Side-chain replacements in a minibinder against an AbiEii/AbiGii family protein

The target is a nucleotidyl transferase AbiEii/AbiGii toxin family protein from Bacteroidota.

Target sequence: MRNGLTPSINNIIEAVSTLNSIKDYVLCGGTSLAIQLGHRQSEDLDFMAWRVSKDRKPEVDWPTISKELEEKVGHIDNMDLLGFDQVIFLVRGVKISFYVSDKLAPAMTTLVYLGNIKLASIEAILAMKLEVMLRRMKFRDYYDVYSIIKNGGDITLGIDSAIKYSQFRLKRKSIVTMLLSGQFSKDTNFGQFNPVYDVTEEQMRNFLLLKMQEAGI

Starting binder sequence: MSKKAKKEIYPILLELYYLLRDLQEKREKKKRDGDESLKKQIEDLRRQAEKVYRKFEKKADELIKEGEATEENVKAIKYQFREFIDRD

In silico complex, binder last:
Amino acid sequence: MRNGLTPSINNIIEAVSTLNSIKDYVLCGGTSLAIQLGHRQSEDLDFMAWRVSKDRKPEVDWPTISKELEEKVGHIDNMDLLGFDQVIFLVRGVKISFYVSDKLAPAMTTLVYLGNIKLASIEAILAMKLEVMLRRMKFRDYYDVYSIIKNGGDITLGIDSAIKYSQFRLKRKSIVTMLLSGQFSKDTNFGQFNPVYDVTEEQMRNFLLLKMQEAGI
Amino acid sequence: MSKKAKKEIYPILLELYYLLRDLQEKREKKKRDGDESLKKQIEDLRRQAEKVYRKFEKKADELIKEGEATEENVKAIKYQFREFIDRD
Repeated sequence: MRNGLTPSINNIIEAVSTLNSIKDYVLCGGTSLAIQLGHRQSEDLDFMAWRVSKDRKPEVDWPTISKELEEKVGHIDNMDLLGFDQVIFLVRGVKISFYVSDKLAPAMTTLVYLGNIKLASIEAILAMKLEVMLRRMKFRDYYDVYSIIKNGGDITLGIDSAIKYSQFRLKRKSIVTMLLSGQFSKDTNFGQFNPVYDVTEEQMRNFLLLKMQEAGI
Repeated sequence: MSKKAKKEIYPILLELYYLLRDLQEKREKKKRDGDESLKKQIEDLRRQAEKVYRKFEKKADELIKEGEATEENVKAIKYQFREFIDRD
């Protein structure tokens, strides 16, 4: 059993690691973080790529991905085609998404995890989560940010990295206000992910406030 | 959207996808090489893609009327594929 993975992902992760289609993608999101921190389990595989320049954004080649999934992983029980830049598959109980962001990639050194699966760095995951949280106020993301900082992550560098990733569209004040005054919707079954820290939203808020005060922000 | 809607829409989107891949290849070659002879091929591909896009729109509208899909289900697809067809 691999750290941070649900049973369903454990059952398919070796097969997924053999996919040629994922070579240009980086595993991001909660599962990439869970593999690295063990702070909770995570149930989705979120593969990301990014715009390579002002003039060039790759497309998701969903026909090729579909064929390879059927051949190497299993029957596709559902596919949500959301555009040229996003497709979501359900295969053997696992949601596997492919997304190409309109942003340039965050600065990071990826880690080879297994076969063709590369993990985003924790610092990049922190920046990406802080950047997206203003658009989706999810308890799960807040818990992930808390967990990174509790395990030695630097909240100031995280905020600065999120601002840079947003191409300087976000302001530090907006991110700080979100972290200290936001209300985060809770997933119905968050406990099923076996979170290591038994913390309320208020406890996490107080911890992050303290960390920001310590850093002078 | 329902499984029925996906069975009816996705084959149309797949046809459109391949036309747009071919269109994009020709647009990039014309820009890279300055080859004005590709202009007619690009116009023909754009016209073909327009026809398939209209088929998609009609099918999507029918499925929304039947309750098998919603406007939200197809909103991003309509925008992205329209933009790609109209791209310079």

All structures and effects on binding described here are computed predictions, not measurements.

Mutant 1. Arginine in place of Tyr10, on the binder's first helix, gives a large predicted loss in affinity. The tyrosine lies against target Met79 and Leu81 and hydrogen-bonds to their backbone, whereas the mutant has no reliable bound structure. A flexible, charged chain probably suits this hydrophobic stretch of strand poorly. The starting design remains the baseline.

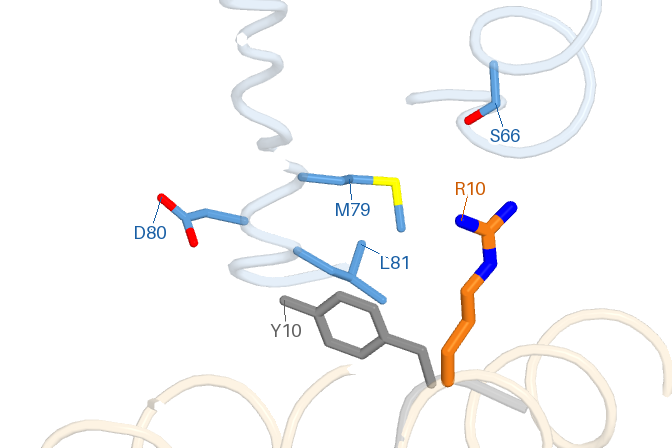
Arginine (orange) in place of Tyr10 (gray), laid onto the earlier pose, with target Ser66, Met79, Asp80 and Leu81 in blue. Dashes in these pictures mark polar contacts in a single prediction; a bond that most other predictions lack is treated as absent in the text.

Mutant 2. Serine in place of Lys3, with phenylalanine in place of Tyr10, has a strongly unfavorable predicted effect on binding. Binder Lys3 has no lasting contact to lose, while phenylalanine lacks the hydroxyl for bonding to the target backbone. That may explain why the binder cannot be placed with confidence, although neither replacement is tried alone.

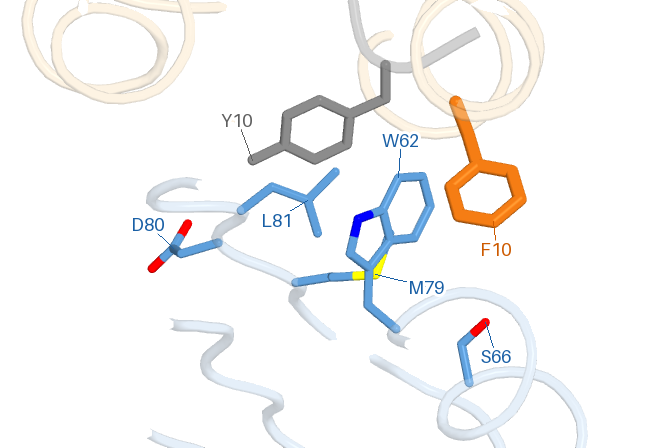
Phenylalanine in place of Tyr10, with target Trp62, Met79 and Leu81.

Mutant 3. Lysine in place of Arg21, on the first helix, is expected to come out ahead of the baseline. The arginine forms a salt bridge with target Asp61, and the lysine pairs with Glu59 instead. The shorter chain may position its charge better along this acidic part of the target loop. Lys21 joins the baseline.

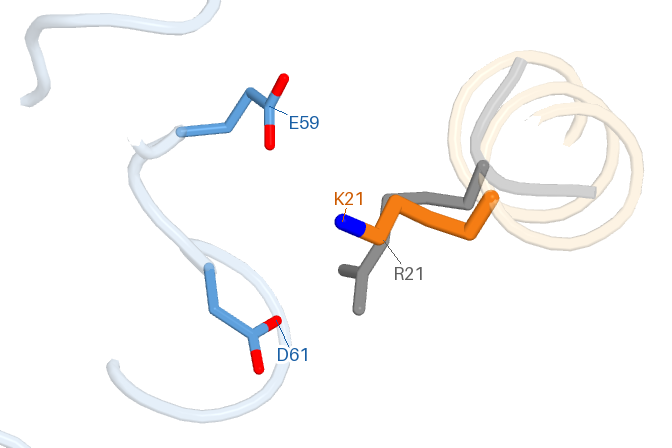
Lysine in place of Arg21, with target Glu59 and Asp61.

Mutant 4. Phenylalanine in place of Leu14 and arginine in place of Ile77 leave predicted target engagement far below the baseline. Leu14 rests on target Trp62 and Pro63, while Ile77, on the third helix, grazes target Leu81, Leu82 and Gly83. No dependable complex emerges. Crowding by the ring, a charge beside hydrophobic residues, or both could be responsible.

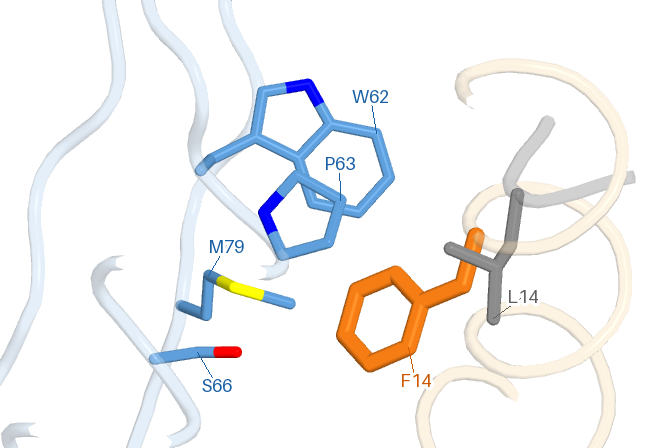
Phenylalanine in place of Leu14, with target Trp62, Pro63, Ser66 and Met79.

Mutant 5. With proline in place of Tyr10, the binder is predicted to hold the target far less tightly, and its placement becomes uncertain. Proline cannot reproduce the tyrosine's hydrogen bonds to target Met79 and Leu81, and it probably distorts the first helix as well.

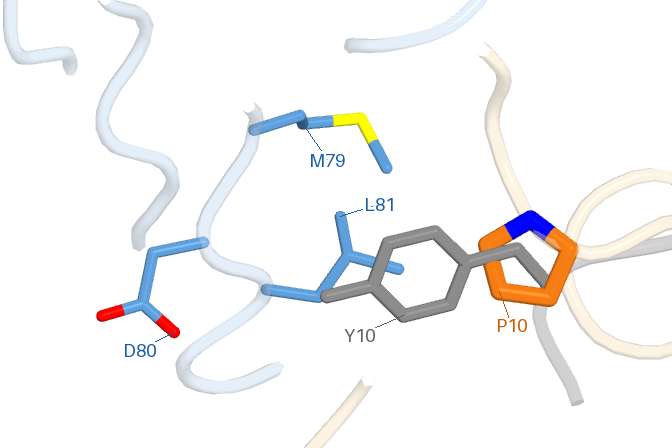
Proline in place of Tyr10, with target Met79, Asp80 and Leu81.

Mutant 6. The binder takes isoleucine in place of Tyr17, and its predicted affinity falls steeply. This first-helix tyrosine hydrogen-bonds to target Asp61 and nestles against Trp62, Pro63 and Phe84. The mutant finds no convincing fit, suggesting that a shorter hydrophobic chain cannot stand in for a ring with a polar tip.

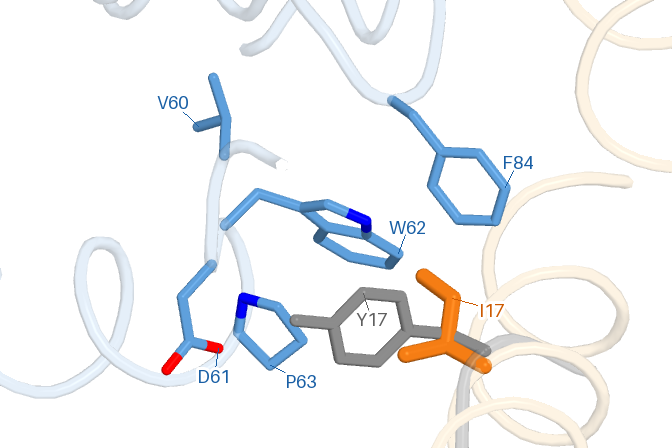
Isoleucine in place of Tyr17, laid onto the earlier pose, with target Asp61, Trp62, Pro63 and Phe84.

Mutant 7. Phenylalanine in place of Tyr10, with methionine in place of Leu13, brings a large loss in computed affinity. Both original residues touch target Leu81, and the mutant has no trustworthy bound arrangement. The missing hydroxyl, shared with mutant 2, is the likeliest cause, but methionine may contribute.

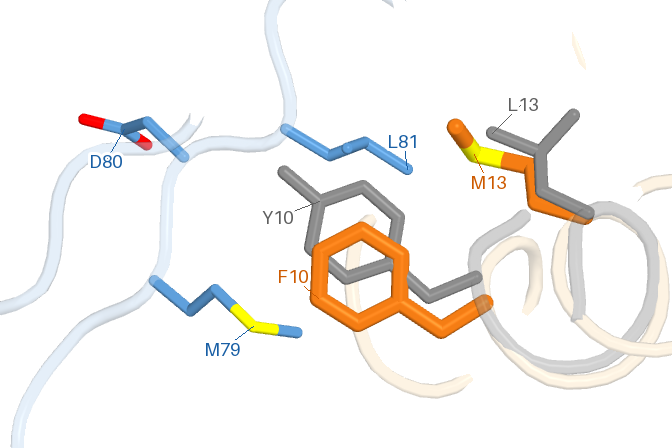
Phenylalanine in place of Tyr10 and methionine in place of Leu13, with target Met79, Asp80 and Leu81.

Mutant 8. Lysine in place of Gln24, on the first helix, has essentially no predicted effect on binding. The glutamine only brushes target Glu59, whereas lysine lies against it and forms a salt bridge. Binder Ile77 also gains contact with target Leu82. Pairing the charges may barely repay the cost of shedding their water. The baseline keeps Gln24.

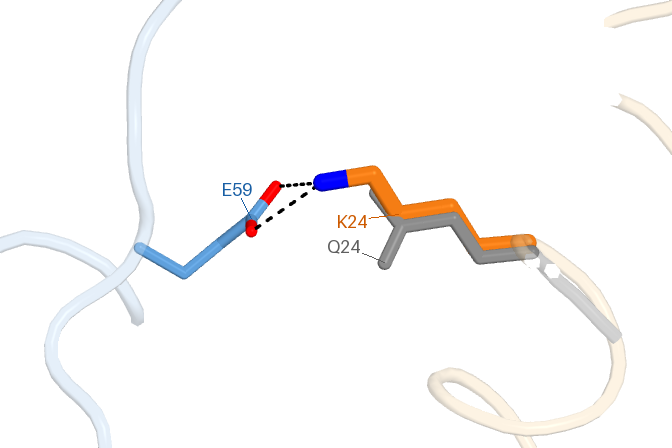
Lysine in place of Gln24, with target Glu59.

Mutant 9. Alanine in place of Arg87, in the binder's terminal loop, is expected to outperform the baseline. The arginine has no stable partner, and the alanine just reaches target Lys57. Binder Leu16 now meets target Phe84 as binder Phe81 leaves it. Binder Tyr17 moves its hydrogen bond from target Asp61 to Glu59, and binder Lys21 gains a salt bridge to that aspartate. Removing a positive charge near target Arg56 and Lys57 plausibly eases repulsion. Ala87 is carried forward.

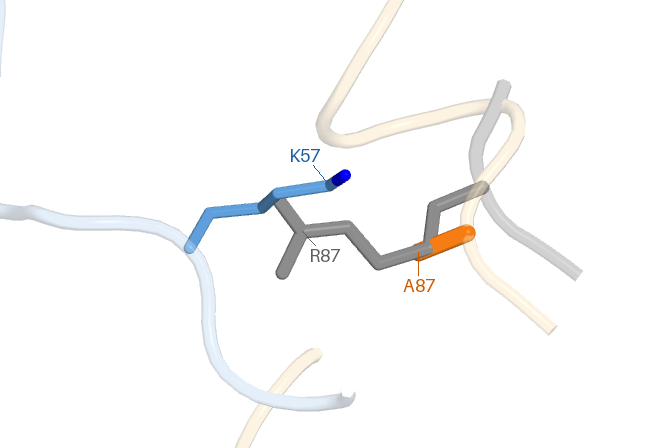
Alanine in place of Arg87, with the old binder laid onto the new pose beside target Lys57.

Mutant 10. Isoleucine in place of Gln80, on the third helix, greatly reduces predicted target engagement. The glutamine sits against target Gly83 and hydrogen-bonds to Asp85 and the backbone of Phe84 in the same loop. Isoleucine's side chain can make neither bond, which may be why no reliable complex forms.

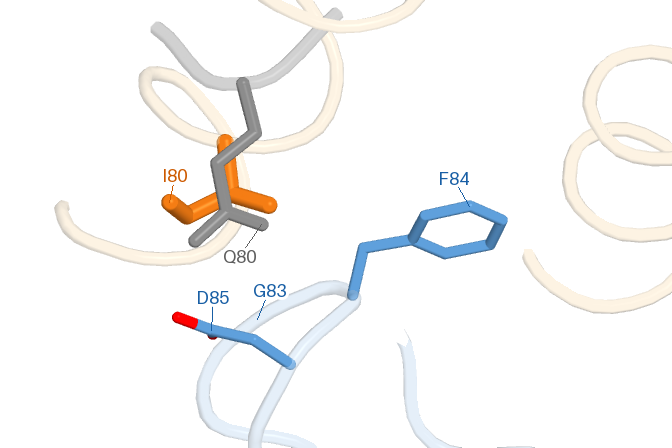
Isoleucine in place of Gln80, with target Gly83, Phe84 and Asp85.

Mutant 11. With tyrosine in place of Gln24 and glycine in place of Phe81, the binder is predicted to bind more tightly. In the current baseline, Gln24 contacts target Arg56 and hydrogen-bonds to the Lys57 backbone. Tyrosine instead lies against target Asp55 and Lys57, hydrogen-bonding to the aspartate. Phe81 has no persistent contact, and the glycine skims target Phe84. Binder Tyr17 returns its hydrogen bond to target Asp61, while binder Lys21 and Glu28 lose salt bridges to target Asp61 and Arg56, respectively. The benefit could come from the new ring, the freed space or both. Both replacements enter the baseline.

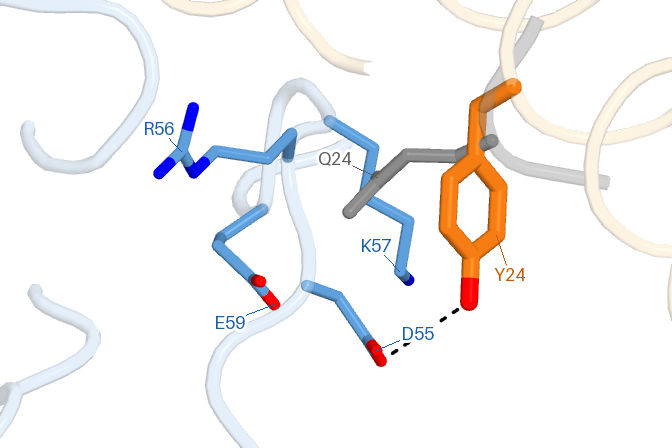
Tyrosine in place of Gln24, with target Asp55, Arg56, Lys57 and Glu59.

Mutant 12. The binder receives isoleucine in place of Tyr17 and histidine in place of Gln80, and its modelled affinity drops sharply. Tyr17 spans target Pro58, Asp61, Trp62, Pro63 and Phe84, while Gln80 bonds to target Phe84 and Asp85. The mutant's position is unresolved. Given mutant 6, isoleucine could explain this alone, so histidine's effect remains unknown.

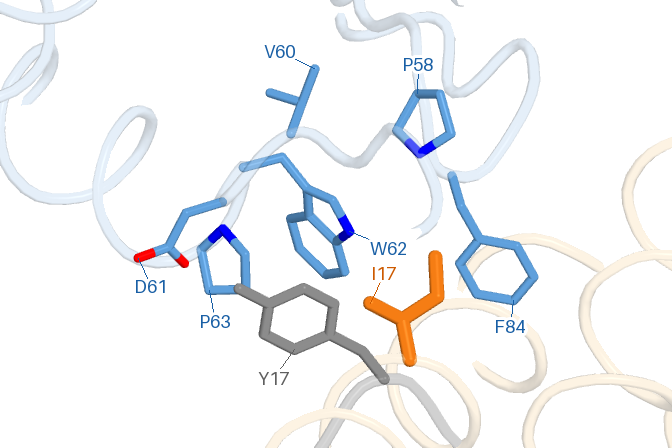
Isoleucine in place of Tyr17, with target Pro58, Asp61, Trp62, Pro63 and Phe84.

Mutant 13. Phenylalanine in place of Ile77 yields no real change in predicted affinity. The ring keeps the isoleucine's contacts with target Leu81, Gly83 and Phe84 and adds Leu82. Binder Glu83 gains a salt bridge with target Lys57, but binder Leu13 loses touch with target Leu81. These shifts may cancel, and Ile77 stays.

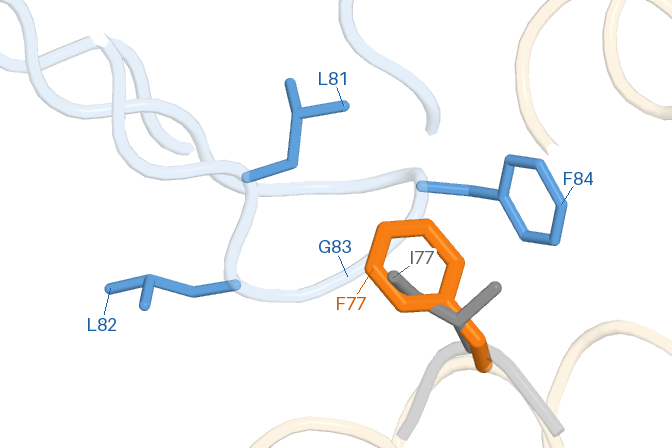
Phenylalanine in place of Ile77, with target Leu81, Leu82, Gly83 and Phe84.

Mutant 14. Valine in place of Asn73, on the third helix, has an unfavorable computed effect on binding. The asparagine makes glancing contact with target Leu81, and valine has no consistent partner. So small a difference does not explain the result.

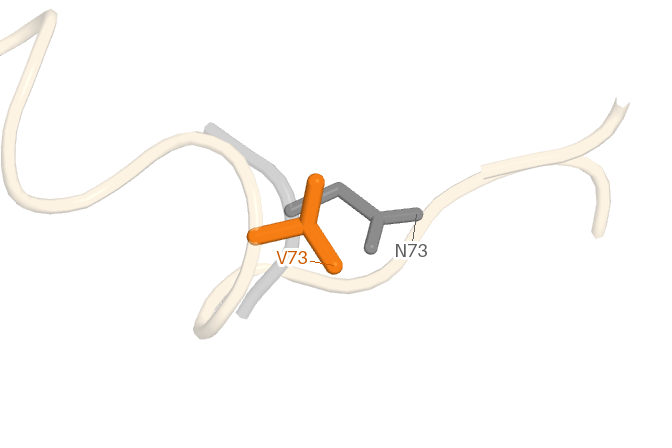
Valine in place of Asn73, with no target residue near enough to show.

Mutant 15. Glutamate in place of Tyr17 is expected to come out far behind the baseline. Of the tyrosine's broad packing, only contact with target Pro63 survives, and the hydrogen bond is gone. The new negative charge sits near target Glu59 and Asp61, which probably repel it. A regained salt bridge from binder Lys21 to target Asp61 evidently does not compensate.

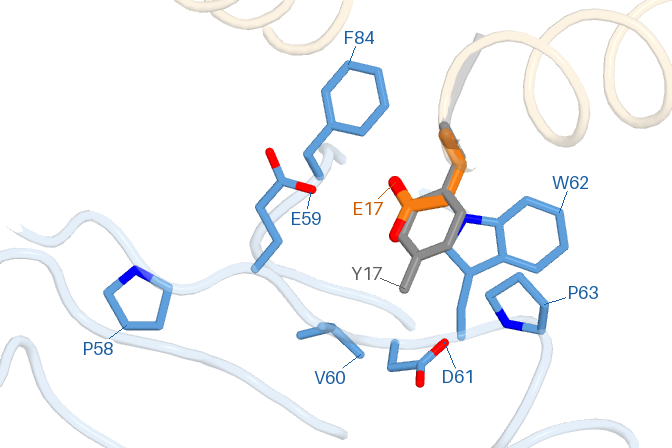
Glutamate in place of Tyr17, with target Glu59, Asp61, Pro63 and Phe84.

The best design overall is mutant 11, which carries Lys21, Tyr24, Gly81 and Ala87. It is predicted to bind far better than the starting design, and its interface is modelled with confidence.

Final binder sequence: MSKKAKKEIYPILLELYYLLKDLYEKREKKKRDGDESLKKQIEDLRRQAEKVYRKFEKKADELIKEGEATEENVKAIKYQGREFIDAD

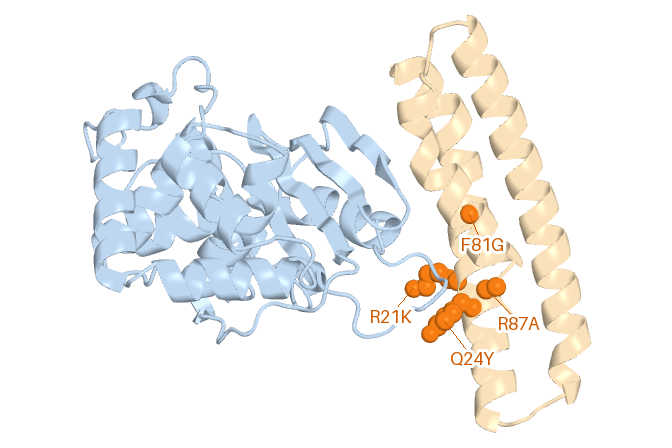
The final complex, with the target pale blue, the binder pale orange and side chains that differ from the start as orange spheres.

Against this target, the predictions favor a binder anchored by Tyr10, Tyr17 and Gln80, each combining packing with hydrogen bonding. Tyr10 addresses the target strand at Met79 and Leu81, Tyr17 the target patch around Asp61, Pro63 and Phe84, and Gln80 the target loop at Phe84 and Asp85. Hydrophobic binder residues Leu13, Leu14, Leu16, Leu20, Ile77 and Phe84 surround them, and position 77 also tolerates phenylalanine. Binder Lys6 pairs with target Asp80, though no mutant tests its importance.

Near the target loop from Asp55 to Asp61, the predictions favor lysine at binder position 21, a small neutral residue at 87, and tyrosine at 24 in combination with glycine at 81. They disfavor replacing either anchoring tyrosine, especially with proline at 10 or an acid at 17, as well as isoleucine at 80, valine at 73, and phenylalanine at 14 paired with arginine at 77.